Mutating a minibinder against a DUF7674 protein

The target is a DUF7674 domain-containing protein from Pseudoalteromonas luteoviolacea. Its site is largely helical and mixes aromatic and aliphatic side chains with acidic and polar ones. The binder, an 88-residue miniprotein, meets it mainly through its first helix and the loop that follows. All structures and binding effects described here are computed predictions, not measurements.

Target sequence: MTSNQVVELVVSKCSLIADKWLEHRAFWGDSVAGVYNDINVVAHYLVELYELGQAGDFEAIFDAVESVLVKAEDEVKTLIIVGLFEDIQNIASHKVFSYEPFEKWLGPISRKYWHDIGVFWEQK

Starting binder: SDRERRAYQLRNRLKSALAERYARLRNNGEDVGDAALFSAAFQSLDSLEELLEIMEANGLDIDDPDDIERFLEILASHDPFFRRRQRR

Backbone model:
């Protein structure tokens, strides 16, 4: 599975993101955004959906992410950890709820990497 | 605008370079903290355009991978969002 396919998989599991995803594609037009910009859009909208209480798709999304992490090649694994997880934590850390609540949807492999990244935000 | 897309292109290239460093450290069993923990600056367009201006002011080309690495070194020394680690 390629990095672009992982982005598409996550977007496909979140029915509520479709319009914002189309806006992102339209902003880039013929140009290539890059997978770390693509996944950042996903991270922003997941935090927004959580804030709005619209996390109905989150179990399916993070279960798919967990399944990918089990067998992913290094590039894809890195995109999930440094792209998706890091961006969610960064964005959510500025909200009153912070990023800790997202742990409830994470599988065991996801939770390990999520905690590894979280340590560095907590050092002040 | 073309300027906004250029700033996001910089973001993707910086993030990709950090991601490769993270993967190398992870695969070697090394401490990944310094490689991957950037950055609130990547979450705001105004911050990204400022980063693009700084890169250009230093004569660095976003299309040159060596210049991306040089810029990361500059950011690590000056980025207000990096927490300084106590070293003992």
């Amino acid at each position: 599975m390629t990095s672009n396919q992982v982005v598409e998989l996550v977007v496909s599991k979140c029915s509520l993101i479709a319009d914002k995803w189309l806006e992102h594609r339209a902003f880039w037009g013929d140009s290539v955004a890059g997978v770390y910009n693509d996944i950042n859009v996903v991270a922003h909208y997941l935090v927004e959906l959580y804030e709005l209480g619209q996390a109905g798709d989150f179990e399916a999304i993070f279960d798919a992410v967990e399944s990918v992490l089990v067998k992913a090649e290094d590039e894809v694994k890195t995109l999930i950890i440094v792209g998706l997880f890091e961006d969610i934590q960064n964005i959510a850390s500025h909200k009153v709820f912070s990023y800790e609540p997202f742990e409830k949807w994470l599988g065991p492999i996801s939770r390990k990497y999520w905690h590894d990244i979280g340590v560095f935000w907590e050092q002040k | 605008s073309d300027r906004e897309r250029r700033a996001y292109q910089l973001r993707n290239r910086l993030k990709s370079a950090l991601a490769e460093r993270y993967a190398r450290l992870r695969n070697n069993g090394e401490d990944v903290g310094d490689a991957a923990l950037f950055s609130a600056a990547f979450q705001s367009l105004d911050s990204l355009e400022e980063l693009l201006e700084i890169m250009e002011a230093n004569g660095l080309d976003i299309d040159d991978p060596d210049d991306i690495e040089r810029f990361l070194e500059i950011l690590a020394s000056h980025d207000p969002f990096f927490r300084r680690r106590q070293r003992r």

Each variant is compared with the parent, the best design so far, and its mutations share a single outcome. Residues belong to the binder unless labelled as the target's.

We begin with K15M/Y22W/Q43H. K15 lies against target Y36, hydrogen-bonds to the backbone of target V82 and forms salt bridges with target E86 and D87. Y22 rests on target I81 and V82, while Q43, in the loop, bonds to target N40 and D87. The variant ranks lower. W22 adds target T78, but M15 keeps only the packing and H43 loses the hydrogen bonds. The lost polar contacts probably outweigh the added surface.

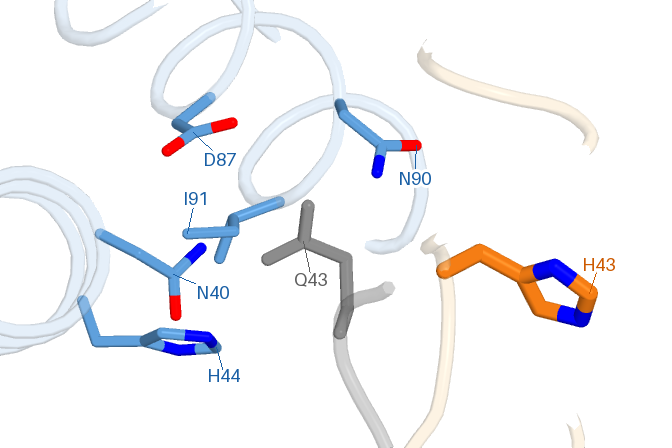
Q43H near target N40, D87, N90 and I91, with the old side chain gray, the new one orange and target residues blue. These views use one predicted model apiece and draw its polar contacts as dashes; the description keeps to bonds found in a majority of the models.

In A23Q/Q43H/E49F, helical A23 only grazes target D74 and T78, Q43 has the bonds just described, and E49 makes no lasting contact. The rank is essentially unchanged. Q23 hydrogen-bonds to target T78, H43 settles against target I91 and H94, and F49 stays clear. Histidine at 43 is therefore tolerable here, though Q23 may offset a cost.

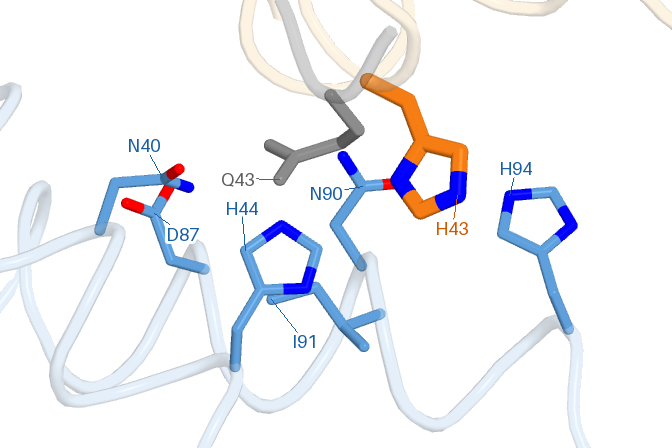
Q43H near target N40, D87, I91 and H94.

N12W/G33D/R83K replaces an asparagine that touches target G34 and bonds to the backbone of target Y36. G33 skims target F120, and R83 has no steady partner. This variant is predicted to bind worse. W12 spreads over the target loop around A33 and G34, but the hydrogen bond goes, and R11 loses its bonds to target Y36 and D87. A small polar residue may suit this exposed backbone better.

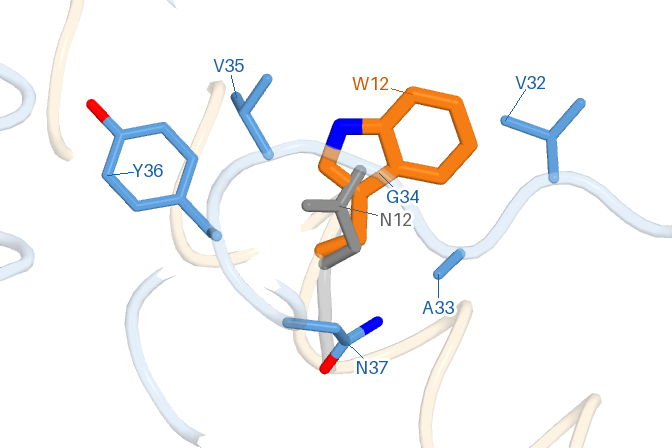
N12W beside target V32, A33, G34 and Y36.

K15F/L37A/R83E alters the salt-bridging lysine, a loop leucine that brushes target E86, and the unengaged R83. The result is a predicted loss. F15 lies on target Y36 and V82, while A37 and E83 hold no contact. A phenyl ring can neither donate a hydrogen bond nor balance the nearby acids, which likely matters.

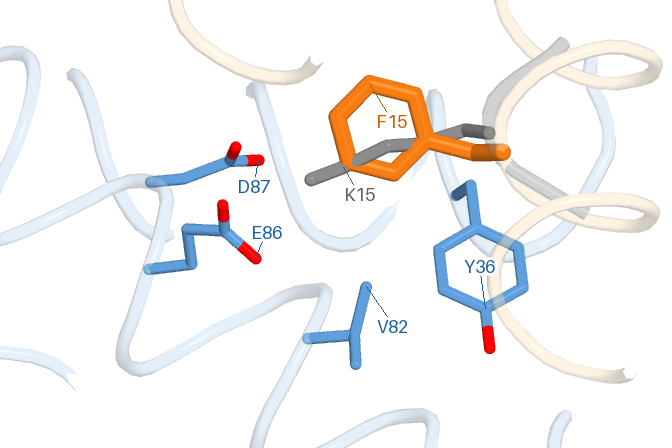
K15F among target Y36, V82, E86 and D87.

Q9R/A19R/A23F runs along the first helix, where Q9 touches target W28, A19 sits on target Y36 and A23 is barely engaged. It ranks far lower. R19 gains a salt bridge to target E75, and F23 covers target D74, K77 and T78. However, R9 hardly reaches the target, and the salt bridges of R11 and R26 vanish. Bulk replacing the alanines may displace the helix.

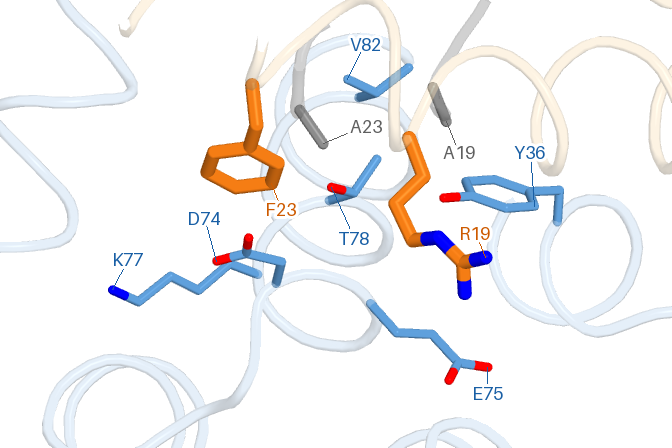
A19R and A23F near target Y36, D74, E75, K77 and T78.

With E4D/S39I/R83A, the old E4 leans on target F27, S39 bonds through its backbone to target N90, and R83 is free. No real change is predicted. D4 retains its contact, and I39 only brushes target N90, so the lost bond seems dispensable here.

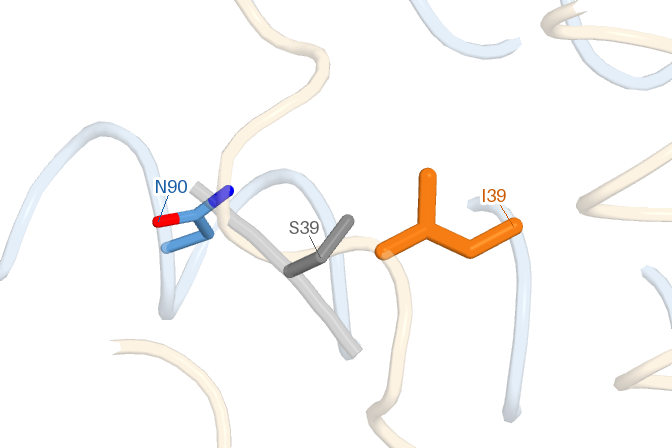
S39I beside target N90.

R5K/R11E/D31S changes both R5, which engages target F27 and W28, and R11, which bonds to target Y36, N37 and D87 and lies against target N40. D31 grazes target F120. A weaker binder is expected. K5 preserves the arginine's contacts, but E11 and S31 make almost none, and K15 loses its bonds to target V82 and E86. An acid at 11 is plausibly unwelcome near target D87.

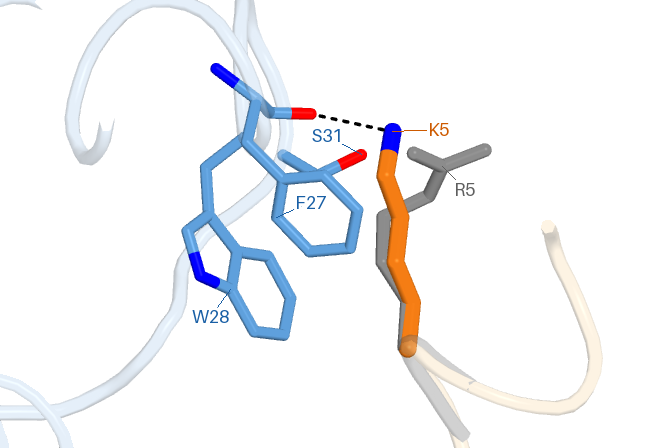
R5K near target F27, W28 and S31.

R11F/K15R/Q43H replaces the residues that surround target D87 with salt bridges and hydrogen bonding. It ranks about level with the parent. F11 keeps the packing on target N40, R15 retains the bonds to target V82 and D87, and H43 barely makes contact. Charge thus appears optional at 11, at least with arginine at 15.

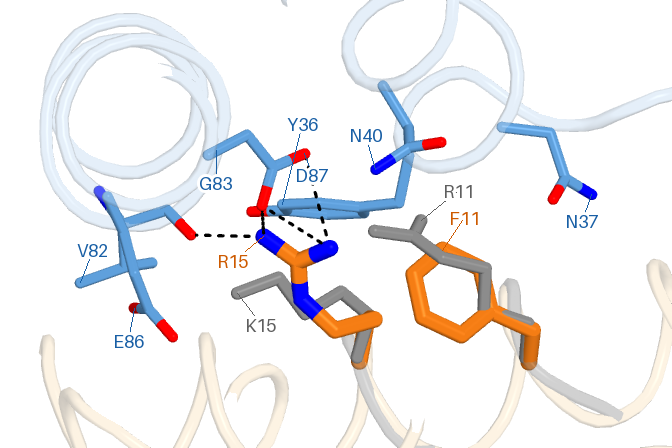
K15R and R11F near target Y36, N40, V82, E86 and D87.

In N27D/D31N/L37V, N27 hydrogen-bonds to target D74, while D31 and L37 touch the target only lightly. Predicted binding stays about the same. N31 and V37 have no steady contact, and D27 puts a negative charge beside target D74. The contacts do not explain why this apparent repulsion is tolerated.

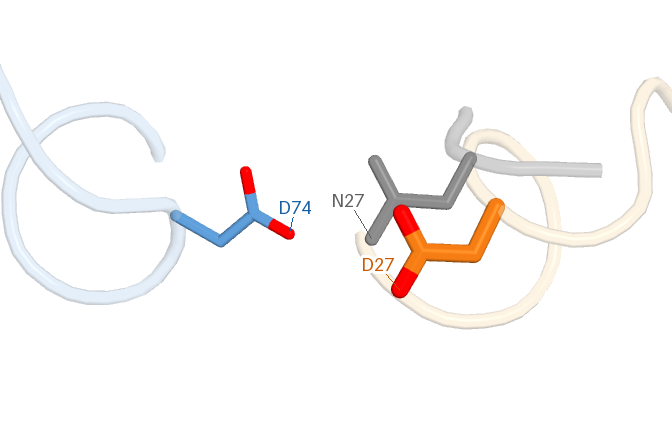
N27D beside target D74.

N12M/K15V/R85V removes the side chains that bond to the target backbone at Y36 and V82, along with R85, which bonds to target Q123. The predicted loss is large. The complex cannot be modelled with confidence, so the new contacts are unknown. Stripping polar anchors from adjacent helical turns is a plausible cause.

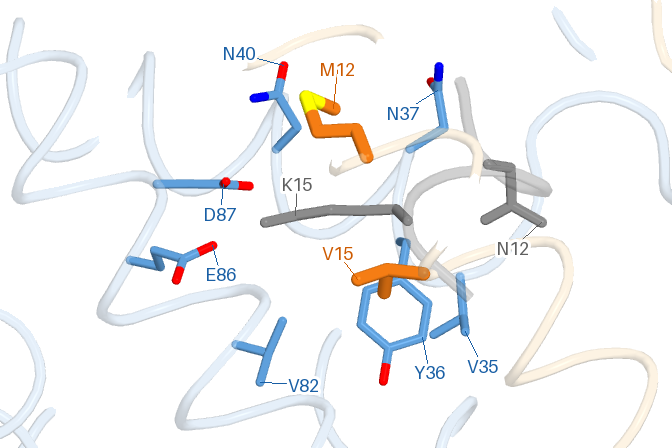
K15V and N12M with target Y36, N37, V82, E86 and D87.

Y8N/R11I/L37M takes away a tyrosine nestled against target F27 and W28, the well-connected R11 and the marginal L37. It is far inferior by the score. N8 loses target F27, I11 no longer reaches target N40, and M37 finds no partner. K15 also loses its bonds to target V82 and E86, suggesting that shorter residues here unsettle the helix.

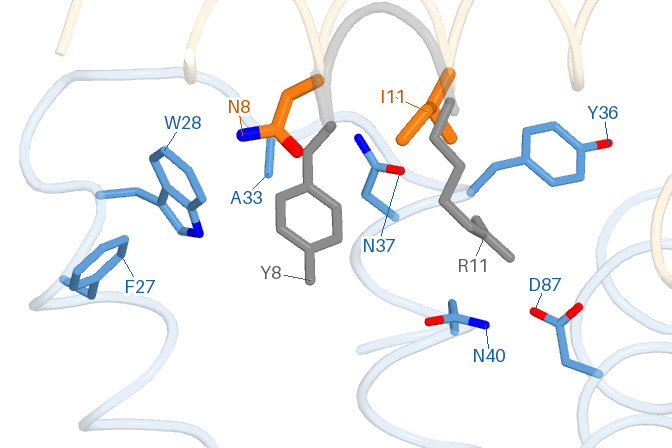
Y8N and R11I near target F27, W28, N37, N40 and D87.

E4K/K15E/V32I reverses the charges of E4, on target F27, and K15, beside the target's acids, and enlarges V32, on target F120. The variant is predicted to bind worse. K4 keeps its packing, I32 loses contact, and E15 faces the like charge of target D87. That repulsion is the likeliest culprit.

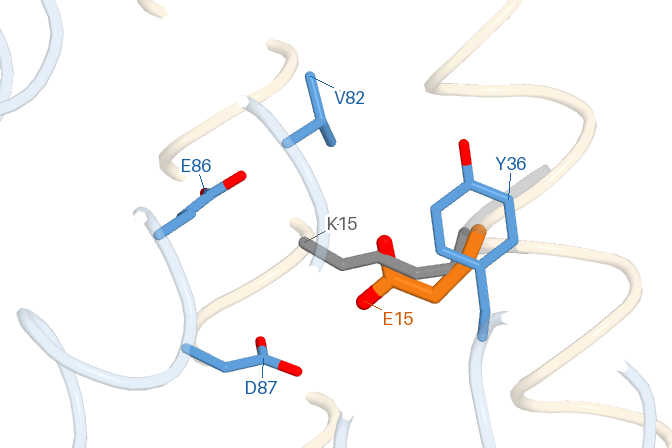
K15E among target Y36, V82, E86 and D87.

E4K/A23Q/A36L combines the change beside target F27 with mutations at lightly engaged alanines, A23 near target D74 and A36 near target E86. It is superior by the score and becomes the parent. K4 stays on target F27, Q23 meets target D74, and L36 reaches target F120. E4K and A23Q have each appeared without a gain, so leucine covering an aromatic ring is the likely, though unproven, source.

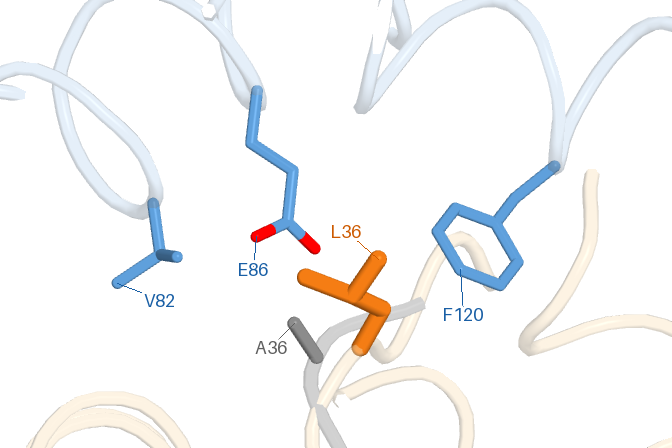
A36L near target V82, E86 and F120.

On this parent, S16G/Y22W/R26V changes a serine grazing target Y36, the tyrosine on target I81 and V82, and an arginine bonded to target D74 and T78. It ranks lower. W22 again adds target T78, V26 makes no contact, and F38 leaves target W121. Glycine may also weaken the helix, so the cause remains uncertain.

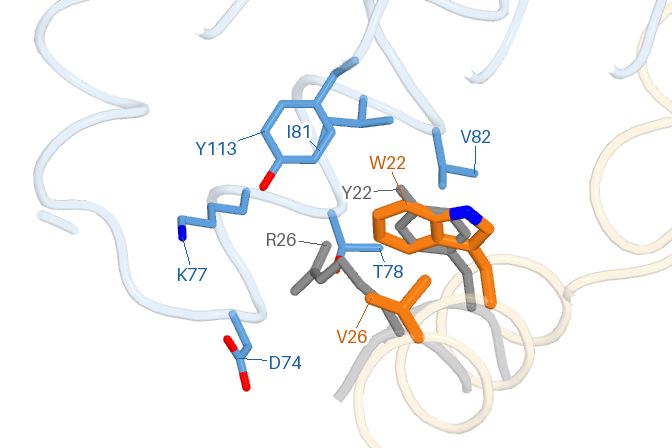
Y22W and R26V near target D74, T78, I81 and V82.

Y8L/N27F/G33L acts on Y8 at target F27 and W28, N27 at target D74, and G33 near target F120. A weaker binder is expected. L8 keeps the tyrosine's partners and L33 reaches target F120, but F27 of the binder touches nothing steadily, and F38 loses target W121. Leucine may fill the aromatic patch less well, or losing glycine may strain the loop.

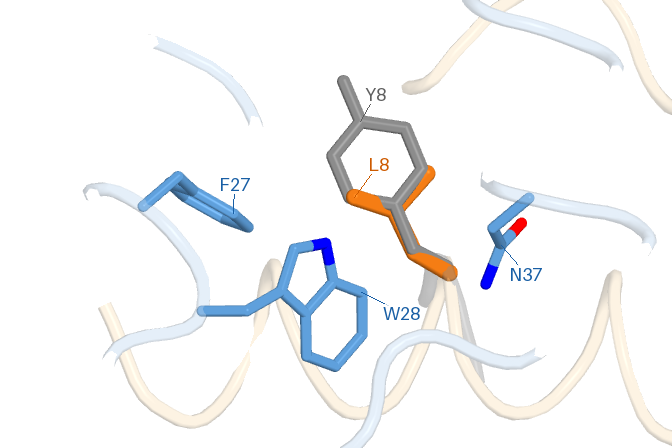
Y8L beside target F27, W28 and N37.

In R26K/N27D/L37V, R26 and N27 both bond to target D74, R26 also bonds to target T78, and the L37 backbone now bonds to target E86. This brings a predicted gain, and the mutations carry forward into a new parent. K26 only skims target Y113, D27 sits near the like-charged target D74, V37 keeps the backbone bond, and D31 settles on target F120. These contacts do not readily explain the gain. N27D and L37V were part of a neutral variant earlier, so R26K or the changed background may matter.

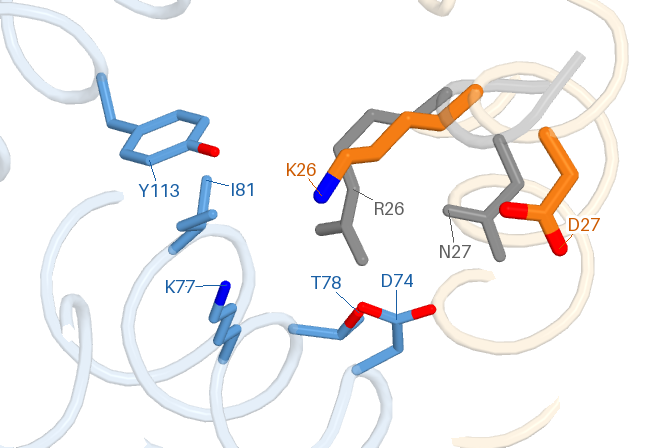
R26K and N27D near target D74, K77, T78 and Y113.

K15M/S39L/Q43H replaces K15, paired with target E86, S39, bonded to target N90, and Q43, now bonded to target N40, H44 and D87. It is predicted to bind much worse. M15 and H43 retain only packing, L39 barely makes contact, and D31 and V32 leave target F120. Polar anchoring fails in both helix and loop, which probably explains the large drop.

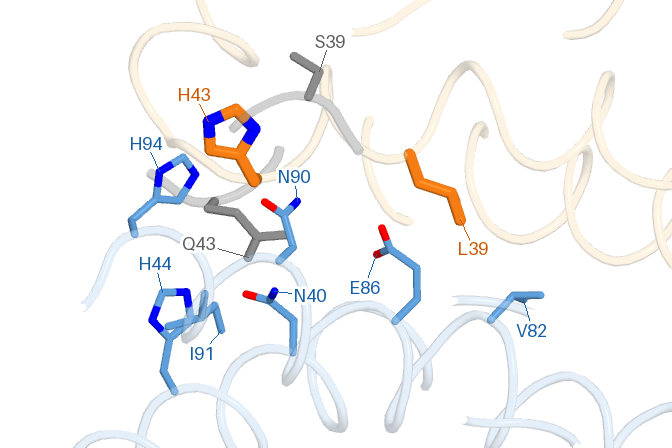
Q43H and S39L near target N40, H44, E86 and N90.

G33D/A40D/Q43H is confined to the loop, with G33 near target F120, A40 on target H94 and Q43 in its polar network. It is inferior by the score. D33 touches target F120, D40 bonds to target N90 and H94, and H43 bonds to target N90. These additions apparently fail to repay the loss of the glutamine's bonds and of packing by D31, V32 and F38.

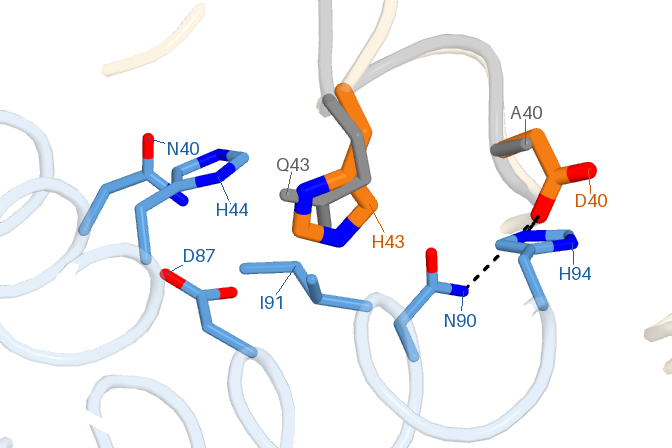
Q43H and A40D near target N40, H44, D87, N90 and H94.

K4M/R11L/S16A changes K4 on target F27, R11, which now only lies against target N40, and S16 near target Y36. A large predicted loss follows. M4 holds its contact and A16 rests on target Y36, but L11 falls short of target N40, and the loop loses contacts at target E86, F120 and W121. As with isoleucine, insufficient reach at 11 is a plausible reason.

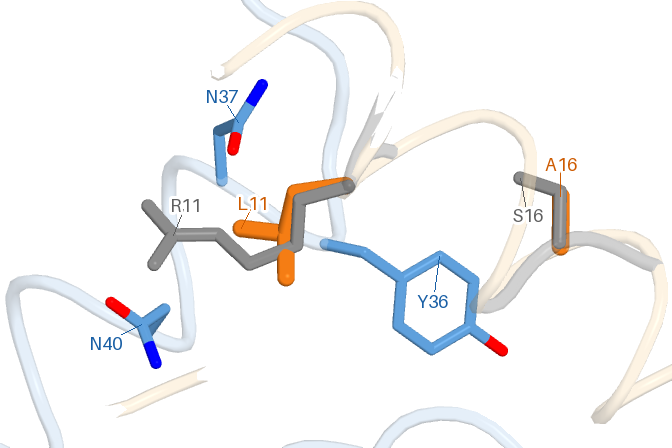
R11L and S16A near target Y36, N37 and N40.

The best design overall carries E4K/A23Q/R26K/N27D/A36L/L37V. It ranks far higher than the start, and its interface is modelled with confidence.

Final binder: SDRKRRAYQLRNRLKSALAERYQRLKDNGEDVGDALVFSAAFQSLDSLEELLEIMEANGLDIDDPDDIERFLEILASHDPFFRRRQRR

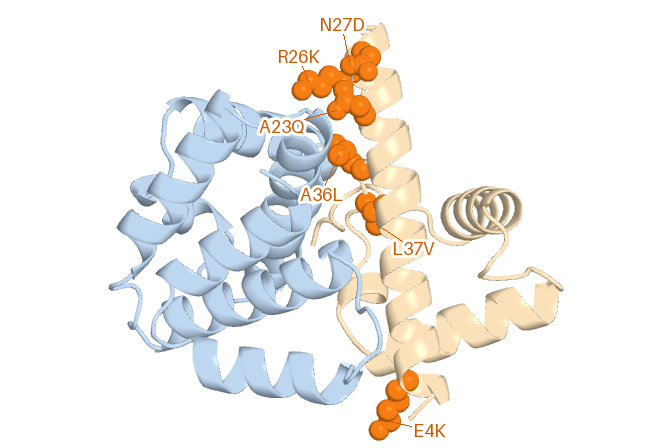
The final complex, with the target pale blue, the binder pale orange and side chains that differ from the start as orange spheres.

The predictions favor a helix anchored by a positive residue at 15, lysine or arginine, facing target E86 and D87. Position 11 appears to need a large side chain that reaches target N40, with arginine retained and phenylalanine tolerated alongside R15. The best design also keeps R5 and Y8 on target F27 and W28, N12 at the backbone of target Y36, a small A19, and Y22 on target I81 and V82.

In the loop, the predictions favor leucine at 36 against target I117 and F120, F38 on target W121, glycine at 33, and glutamine at 43, where histidine is only sometimes tolerated. Bonds from positions 26 and 27 to target D74 seem expendable. Since no mutation was tested alone, the cautions are also inferences: avoid uncharged or acidic residues at 15, branched aliphatic or acidic residues at 11, and extra bulk at 12, 19 and 22.